# Design review: a minibinder against a bdelloid NHL repeat-containing protein

The target was an NHL repeat-containing protein from Bdelloidea, possibly a single domain of it.

Target sequence: MKWVEGAKQGIVVAGGQGQGNGLTQLYCPQGVVVDQLGTVYVADQGNDRIMRWPKGATQGSAIVGGNGRGGQSNQLYGPVGLSFDRHGNLYVVDYGNHRVQEFNIDSNA

Starting binder sequence: QRVYYMNAEELAKLLTEEERKALEALYEKYGGEKSKPFPPAPILEIKDESERRAHRAALLAMLRYFAQ

Predicted structure:
Amino acid sequence: MKWVEGAKQGIVVAGGQGQGNGLTQLYCPQGVVVDQLGTVYVADQGNDRIMRWPKGATQGSAIVGGNGRGGQSNQLYGPVGLSFDRHGNLYVVDYGNHRVQEFNIDSNA
Amino acid sequence: QRVYYMNAEELAKLLTEEERKALEALYEKYGGEKSKPFPPAPILEIKDESERRAHRAALLAMLRYFAQ
């Protein structure tokens, strides 16, 4: 993260309403990436979900997980990292399931 | 979606010397076949913080490798 003068004056673009599982909250977030459109993606480890905030959004949405801790296709177990490849696919470290998952995200078509 | 796994031999090629030693210690303690997918034990059985850190480091190395 890069700050201009007055670095403590950064803009909150994800979370910001304390710890929790709500759409403005995060719990022990472990990774953040931003795509070319300014959309923020967060590995919300404590809530077992990947959250997405489009640029300017006041609340996020869960694009993966948030359906309980587990290994089913709609579940995650403590995600700890994420990254985009050169083609715009999102890779997620699904820590408790000891695997990396790849997701094709429409915003990168 | 696609899912990716690695075994200990594949992971060793991606890890630092310190991380490799920690990975070997996990296999020594929990017993596992290095040819089978990581990890050598279920995450719920790995309670020591240094061991959990080794587990996380291996998975983050996988992330860097696959997300190229």
């Amino acid at each position: 993260m890069k700050w201009v003068e007055g670095a403590k004056q950064g803009i909150v673009v994800a979370g910001g309403q304390g710890q929790g599982n709500g759409l403005t909250q995060l719990y022990c977030p472990q990774g953040v990436v931003v795509d070319q459109l300014g959309t923020v993606y967060v590995a919300d480890q404590g809530n077992d979900r990947i959250m997405r905030w489009p640029k300017g959004a006041t609340q996020g949405s869960a694009i993966v997980g948030g359906n309980g801790r587990g290994g089913q296709s709609n579940q995650l177990y403590g995600p700890v990292g994420l990254s985009f490849d050169r083609h715009g696919n999102l890779y997620v470290v699904d820590y408790g399931n000891h695997r990396v998952q790849e997701f094709n995200i429409d915003s990168n078509a | 979606q696609r899912v990716y796994y690695m075994n200990a031999e594949e992971l060793a090629k991606l890890l630092t010397e310190e991380e490799r030693k920690a990975l070997e210690a996990l296999y020594e303690k929990y017993g596992g076949e290095k040819s089978k997918p990581f990890p050598p034990a279920p995450i719920l059985e790995i309670k020591d913080e240094s061991e959990r850190r080794a587990h996380r480091a291996a998975l983050l190395a996988m992330l860097r490798y696959f997300a190229q």

The structures and binding effects described here, however plausible, were computed rather than measured.

## 1. Position 38

The first candidate changed F to L at position 38, in a binder loop where the ring only grazed target H98. Predicted binding was essentially unchanged, and the starting design remained the reference. L38 had no stable target contact and the binder sat differently, so the ring probably contributed little in this background.

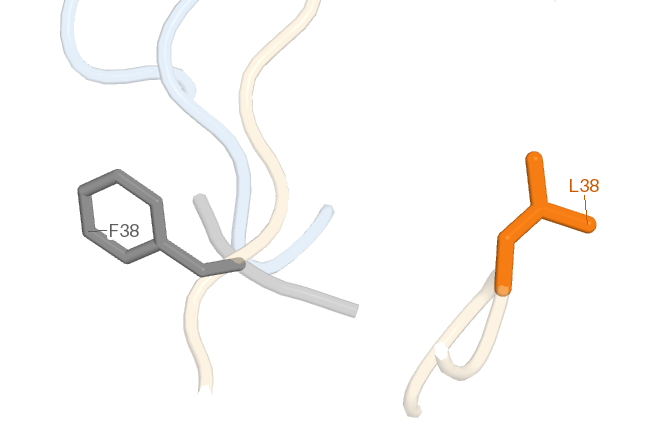
F to L at position 38, with the old binder overlaid on the new pose, the old side chain gray and the new orange; target residues, blue in other close-ups, are too distant to appear. Here and below, any dashes link polar atoms that lie close in one sampled model; some don't hold up in repeat predictions, and the text doesn't count them.

## 2. Position 5

Binder Y5 rested against target R99 before the edit of Y to Q at position 5. The edit was predicted to be harmless but was not kept. Q5 still met R99, suggesting that this contact did not require an aromatic ring.

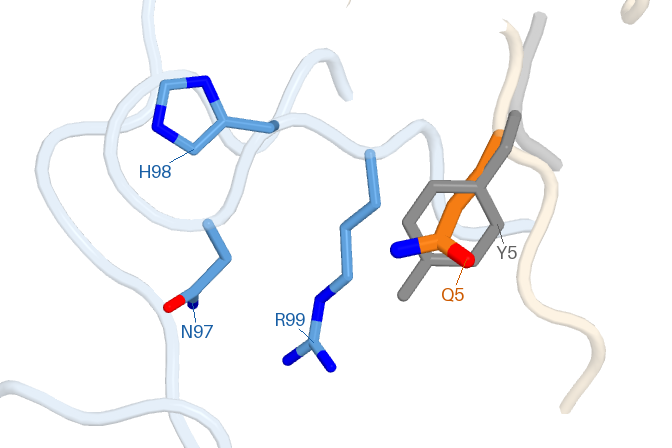
Y to Q at position 5, beside target N97, H98 and R99.

## 3. Positions 1 and 59

This candidate combined Q to N at position 1 with L to K at position 59. Binder Q1 had hydrogen-bonded to target Q101 and touched F103, while L59, in the binder's third helix, lay against target V93 and Y95. Predicted affinity was higher, and the candidate became the reference.

N1 kept only the F103 contact. K59 hydrogen-bonded to the backbone of target Q30 and V80 and lay along V80 and V93, while binder residues 36 to 38 gained contacts with target H98 and V93. Lysine plausibly suited the site because its hydrocarbon stem can cover nonpolar surface while its amine reaches backbone carbonyls, though neither edit was tested alone.

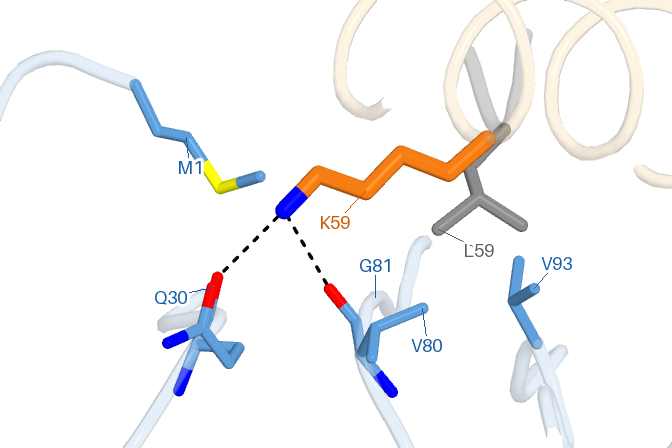
L to K at position 59, with the old binder overlaid on the new pose, near target Q30, V80 and V93.

## 4. Positions 36 and 44

The edits were K to M at position 36 and L to M at position 44, where the binder's loop residues touched target H98 and C28, respectively. The candidate was a poorer predicted binder and was set aside. Both methionines kept those partners, so the contacts did not explain the decline.

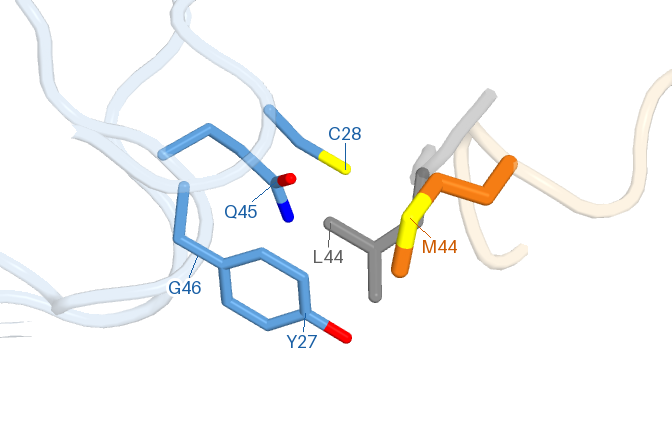
L to M at position 44, near target Y27, C28 and Q45.

## 5. Positions 3 and 38

Here V to S at position 3 accompanied F to I at position 38. V3, on the binder's strand, had contacted target R99 and Q101, and F38 lay against target V93 and Y95. Predicted binding was sharply reduced, and the reference stood. The binder could not be placed reliably. Serine favors strands less than valine does and isoleucine lacks a flat ring, so either edit could have contributed.

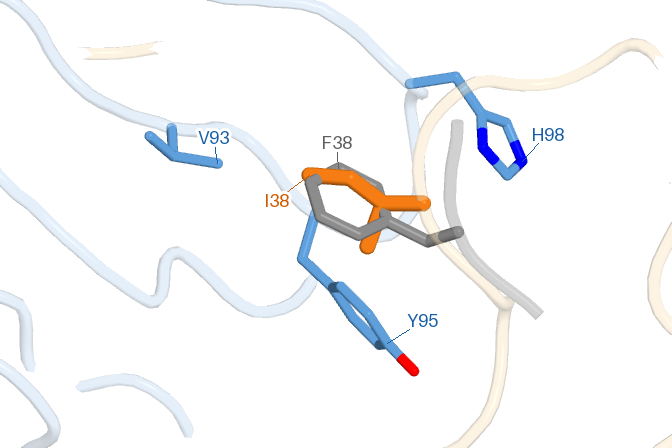
F to I at position 38, with target V93, Y95 and H98.

## 6. Positions 3 and 67

This candidate paired V to A at position 3 with A to E at position 67. Binder V3 had touched target R99 and Q101, and A67 target D85 and Y91. The pair was predicted to be very harmful and was dropped. A3 hardly reached the target, E67 hydrogen-bonded to target S83, and binder Y4 lost contact with target Y91. Looser strand packing may have been responsible, as may an acid placed near D85.

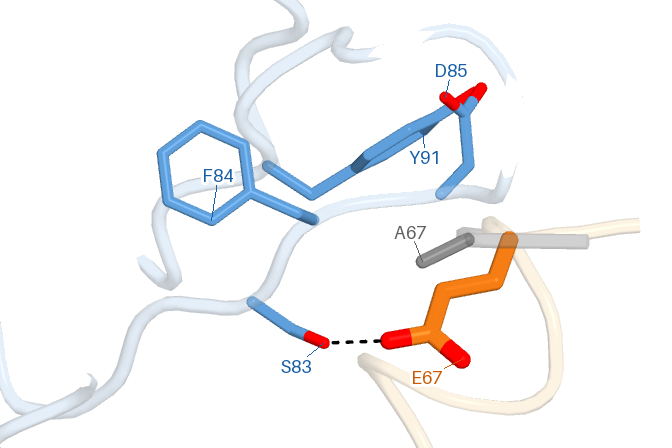
A to E at position 67, among target S83, D85 and Y91.

## 7. Position 66

A single edit, F to H at position 66, altered a binder helix residue that covered target Y91 and V100. Predicted affinity was far lower, so phenylalanine stayed. H66 reached the same partners, but binder Y4 lost its packing against target Y91. The smaller, more polar ring probably fitted this hydrophobic cluster poorly.

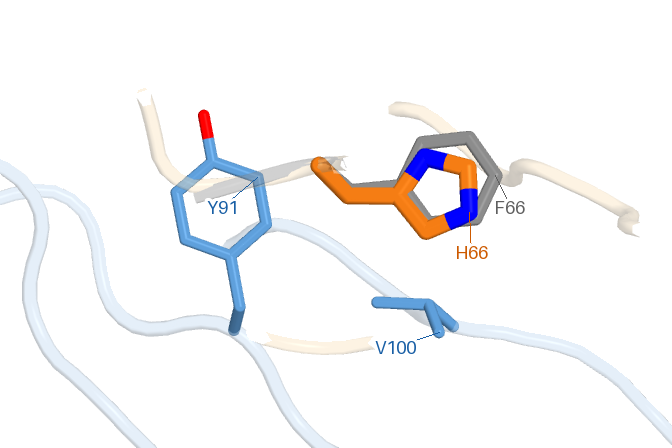
F to H at position 66, against target Y91 and V100.

## 8. Position 41

Binder A41 made only glancing contact with target Y95 before the edit of A to I at position 41. The candidate was predicted to bind about as tightly as the reference, which was retained. I41 hydrogen-bonded to Y95 through its backbone, and the larger side chain apparently added little.

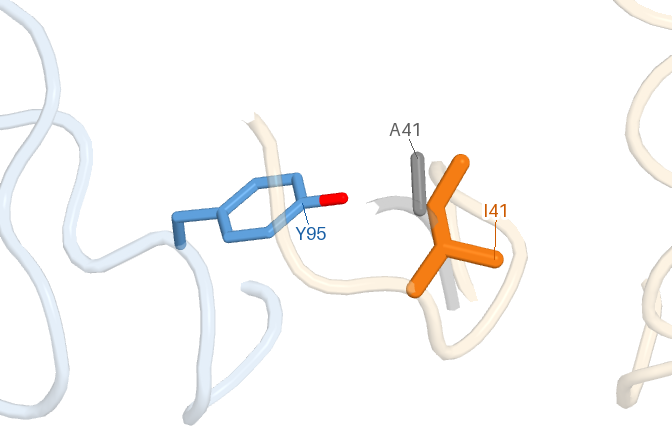
A to I at position 41, beside target Y95.

## 9. Positions 2 and 63

The edits were R to V at position 2 and L to T at position 63. Binder R2 had touched target E102 and paired with its backbone, while L63 sat on target G81, L82, S83, Y91 and V93. This was a much poorer predicted binder and was not kept. No dependable placement emerged. Short, polar threonine may have left the leucine's patch underfilled, although the loss of arginine could also have mattered.

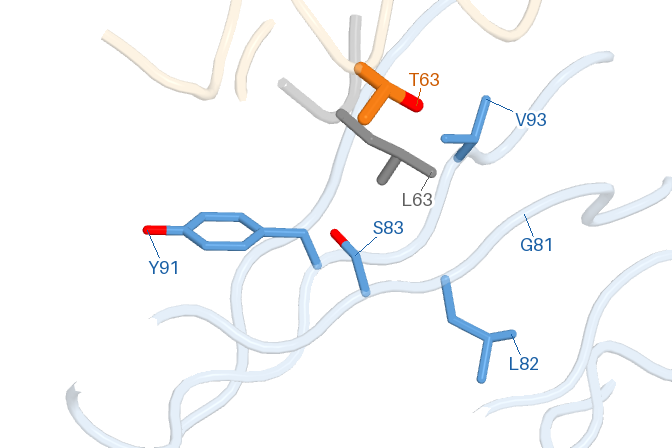
L to T at position 63, with target G81, L82, S83, Y91 and V93.

## 10. Positions 1 and 45

This candidate joined N to R at position 1 with E to F at position 45. Binder N1 had leaned on target F103, and E45 just brushed target C28. Predicted binding was reduced, leaving the reference in place. R1 kept F103, reached target S73 and hydrogen-bonded to target Q101, but binder V3 lost its Q101 contact. F45 found no lasting partner. Disturbed strand packing or an exposed hydrophobic ring may have outweighed the gains.

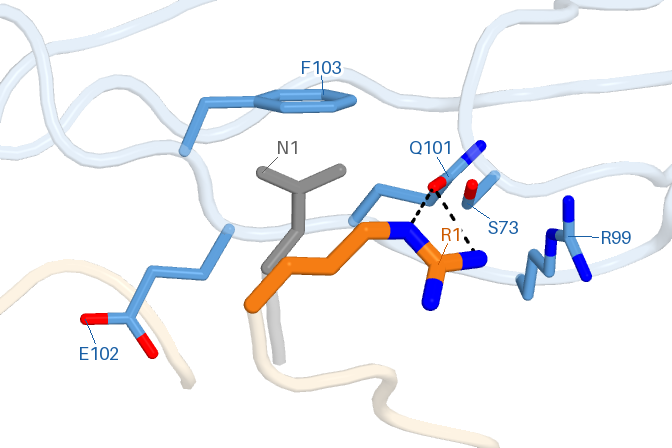
N to R at position 1, near target S73, Q101 and F103.

## 11. Positions 36 and 44

Binder K36 touched target H98, and L44 target C28, before the edits of K to Q at position 36 and L to R at position 44. The candidate was predicted to bind more weakly and was discarded. As in candidate 4, both contacts survived and offered no explanation. Both candidates removed the lysine's charge and the leucine's branched shape, so either feature might have mattered.

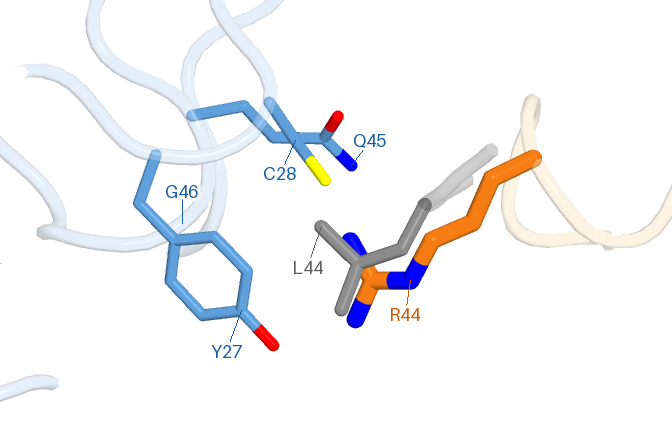
L to R at position 44, near target Y27, C28 and Q45.

## 12. Position 40

The edit of P to N at position 40 replaced a binder loop residue with no persistent target contact. It was predicted to be helpful, and this candidate became the reference. N40 had no steady partner either, but binder H55 gained a hydrogen bond to target Y95, and binder Y4 and I43 settled against target E102 and V80, respectively. Binder P39 lost its backbone hydrogen bond to Y95. The benefit was probably indirect, with the loop adjusting once proline's constraint was gone.

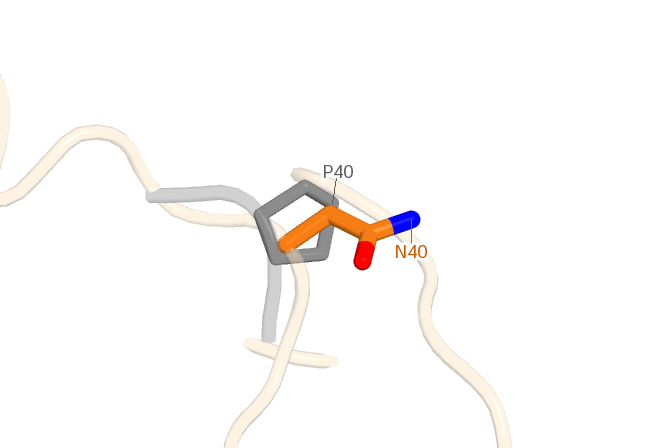
P to N at position 40, with no target residue near enough to show.

## 13. Positions 63 and 68

Here L to I at position 63 came with Q to M at position 68. Binder L63 had covered target G81 to S83, Y91 and V93, while Q68 skimmed target D85 and R86. Predicted affinity was lower, and neither edit was kept. I63 traded G81 for target V92, M68 made no steady contact, and binder Y4 lost its packing on target E102. Branching near the backbone, shared by isoleucine and threonine, may have suited this helical site poorly, though neither was tried alone.

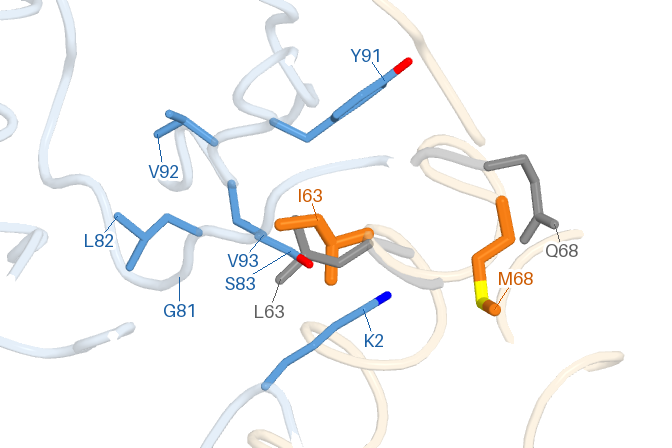
L to I at position 63 and Q to M at position 68, with target G81, S83, Y91, V92 and V93.

## 14. Positions 1 and 36

The edits were N to E at position 1 and K to F at position 36. In the reference, binder N1 hydrogen-bonded to target Q101 and touched F103, and K36 met target H98. Predicted binding was greatly reduced, and the reference held. E1 touched target E102 and F103 without the Q101 bond, F36 stayed on H98, and binder H55 lost its hydrogen bond to target Y95. Repulsion between E1 and E102 was a plausible cause, alongside the removal of K36.

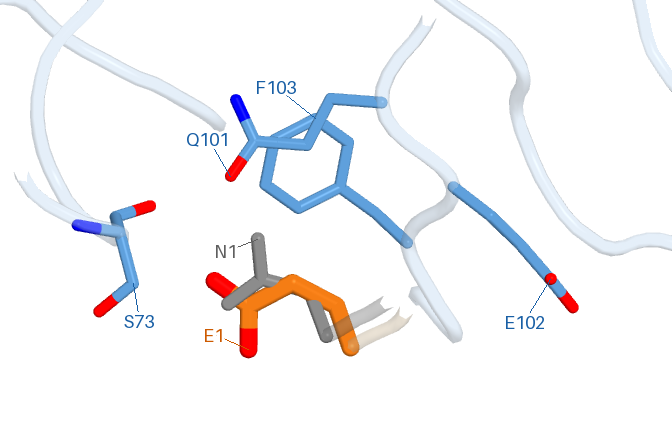
N to E at position 1, near target Q101, E102 and F103.

## 15. Positions 55 and 68

This candidate combined H to V at position 55 with Q to R at position 68. Binder H55 had packed against and hydrogen-bonded to target Y95, while Q68 lightly touched target D85 and R86. It was predicted to bind more tightly and became the reference. V55 scarcely reached Y95, R68 formed a backbone-to-backbone hydrogen bond with target R86, and binder F38 gained contact with target H98. A better-anchored chain end may have helped, though the edits were not separated, and the H55 bond appeared dispensable.

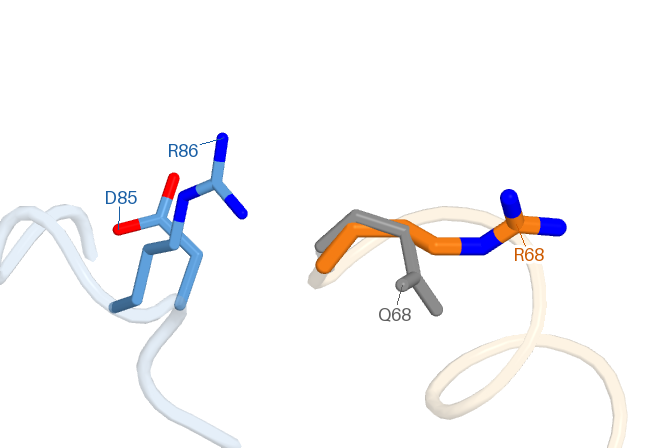
Q to R at position 68, beside target D85 and R86.

## 16. Positions 4 and 38

Here Y to S at position 4 accompanied F to Y at position 38. Binder Y4 had packed against target Y91 and E102 and hydrogen-bonded to E102 and the V100 backbone, while F38 touched target V93, Y95 and H98. The pair was predicted to be harmful and was not adopted. S4 kept only the backbone bond, and Y38 left V93 but hydrogen-bonded to the Y95 backbone. Lost aromatic packing probably outweighed the gains, which included a salt bridge between binder R2 and target E102.

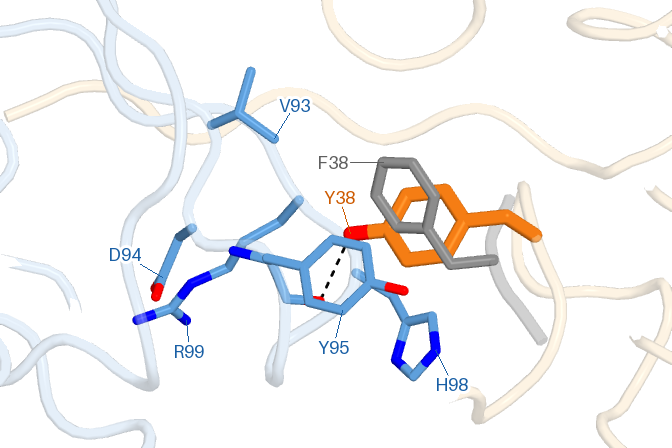
F to Y at position 38, with target V93, Y95 and H98.

## 17. Positions 38 and 66

The edits were F to Y at position 38 and F to M at position 66. Binder F38 had contacted target V93, Y95 and H98, and F66 target Y91 and V100. Predicted affinity was much lower, and the reference was retained. The binder's placement was too uncertain to assign contacts. Because Y38 had allowed a defined pose in candidate 16 and histidine alone had been costly at position 66, suspicion fell mainly on the loss of F66.

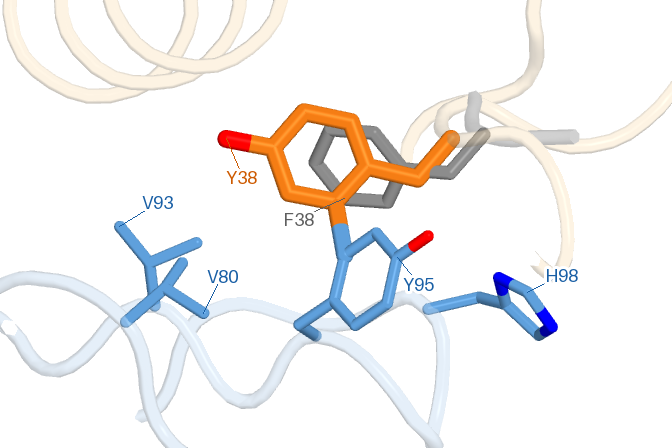
F to Y at position 38, with target V80, V93, Y95 and H98.

## The best design and what the predictions favored

Candidate 15 ranked highest and was a far better predicted binder than the start, with a confidently modelled interface. It carried Q to N at position 1, P to N at position 40, H to V at position 55, L to K at position 59 and Q to R at position 68.

Final binder sequence: NRVYYMNAEELAKLLTEEERKALEALYEKYGGEKSKPFPNAPILEIKDESERRAVRAAKLAMLRYFAR

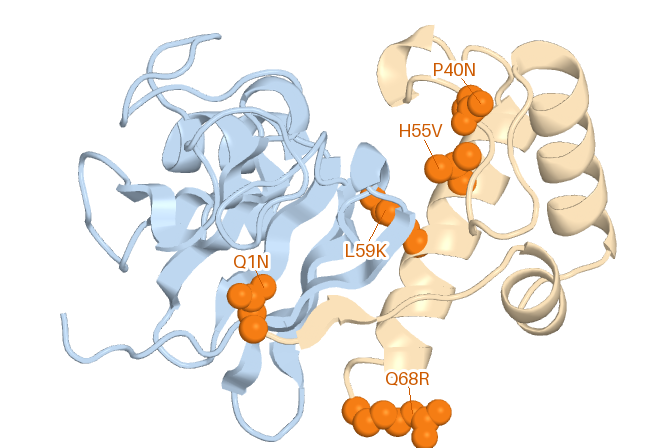
The whole final complex, with the target pale blue, the binder pale orange and side chains that differ from the start as orange spheres.

The predictions favored a binder strand paired with the backbone of target V100 and E102, with valine at position 3 and tyrosine at position 4 supplying the packing. On the binder helix, they favored leucine at 63 and phenylalanine at 66 over target Y91, V93 and V100, plus lysine at 59 reaching the backbone of target Q30 and V80. In the binder loops, they favored K36 beside target H98, L44 beside target C28, asparagine over proline at 40, and R68 with its backbone bonded to target R86. Binder F38 spanned target V93, Y95 and H98, although leucine had been tolerated there in the starting design.

Only the preferences at positions 40 and 66 rested on single edits; the others were inferred from pairs. With that caution, the predictions argued against shrinking binder residues 3 or 4, putting a beta-branched residue at 63, making the ring at 66 more polar, or placing acids near target D85 and E102. Added hydrogen bonds did not reliably improve predicted binding when packing was lost with them.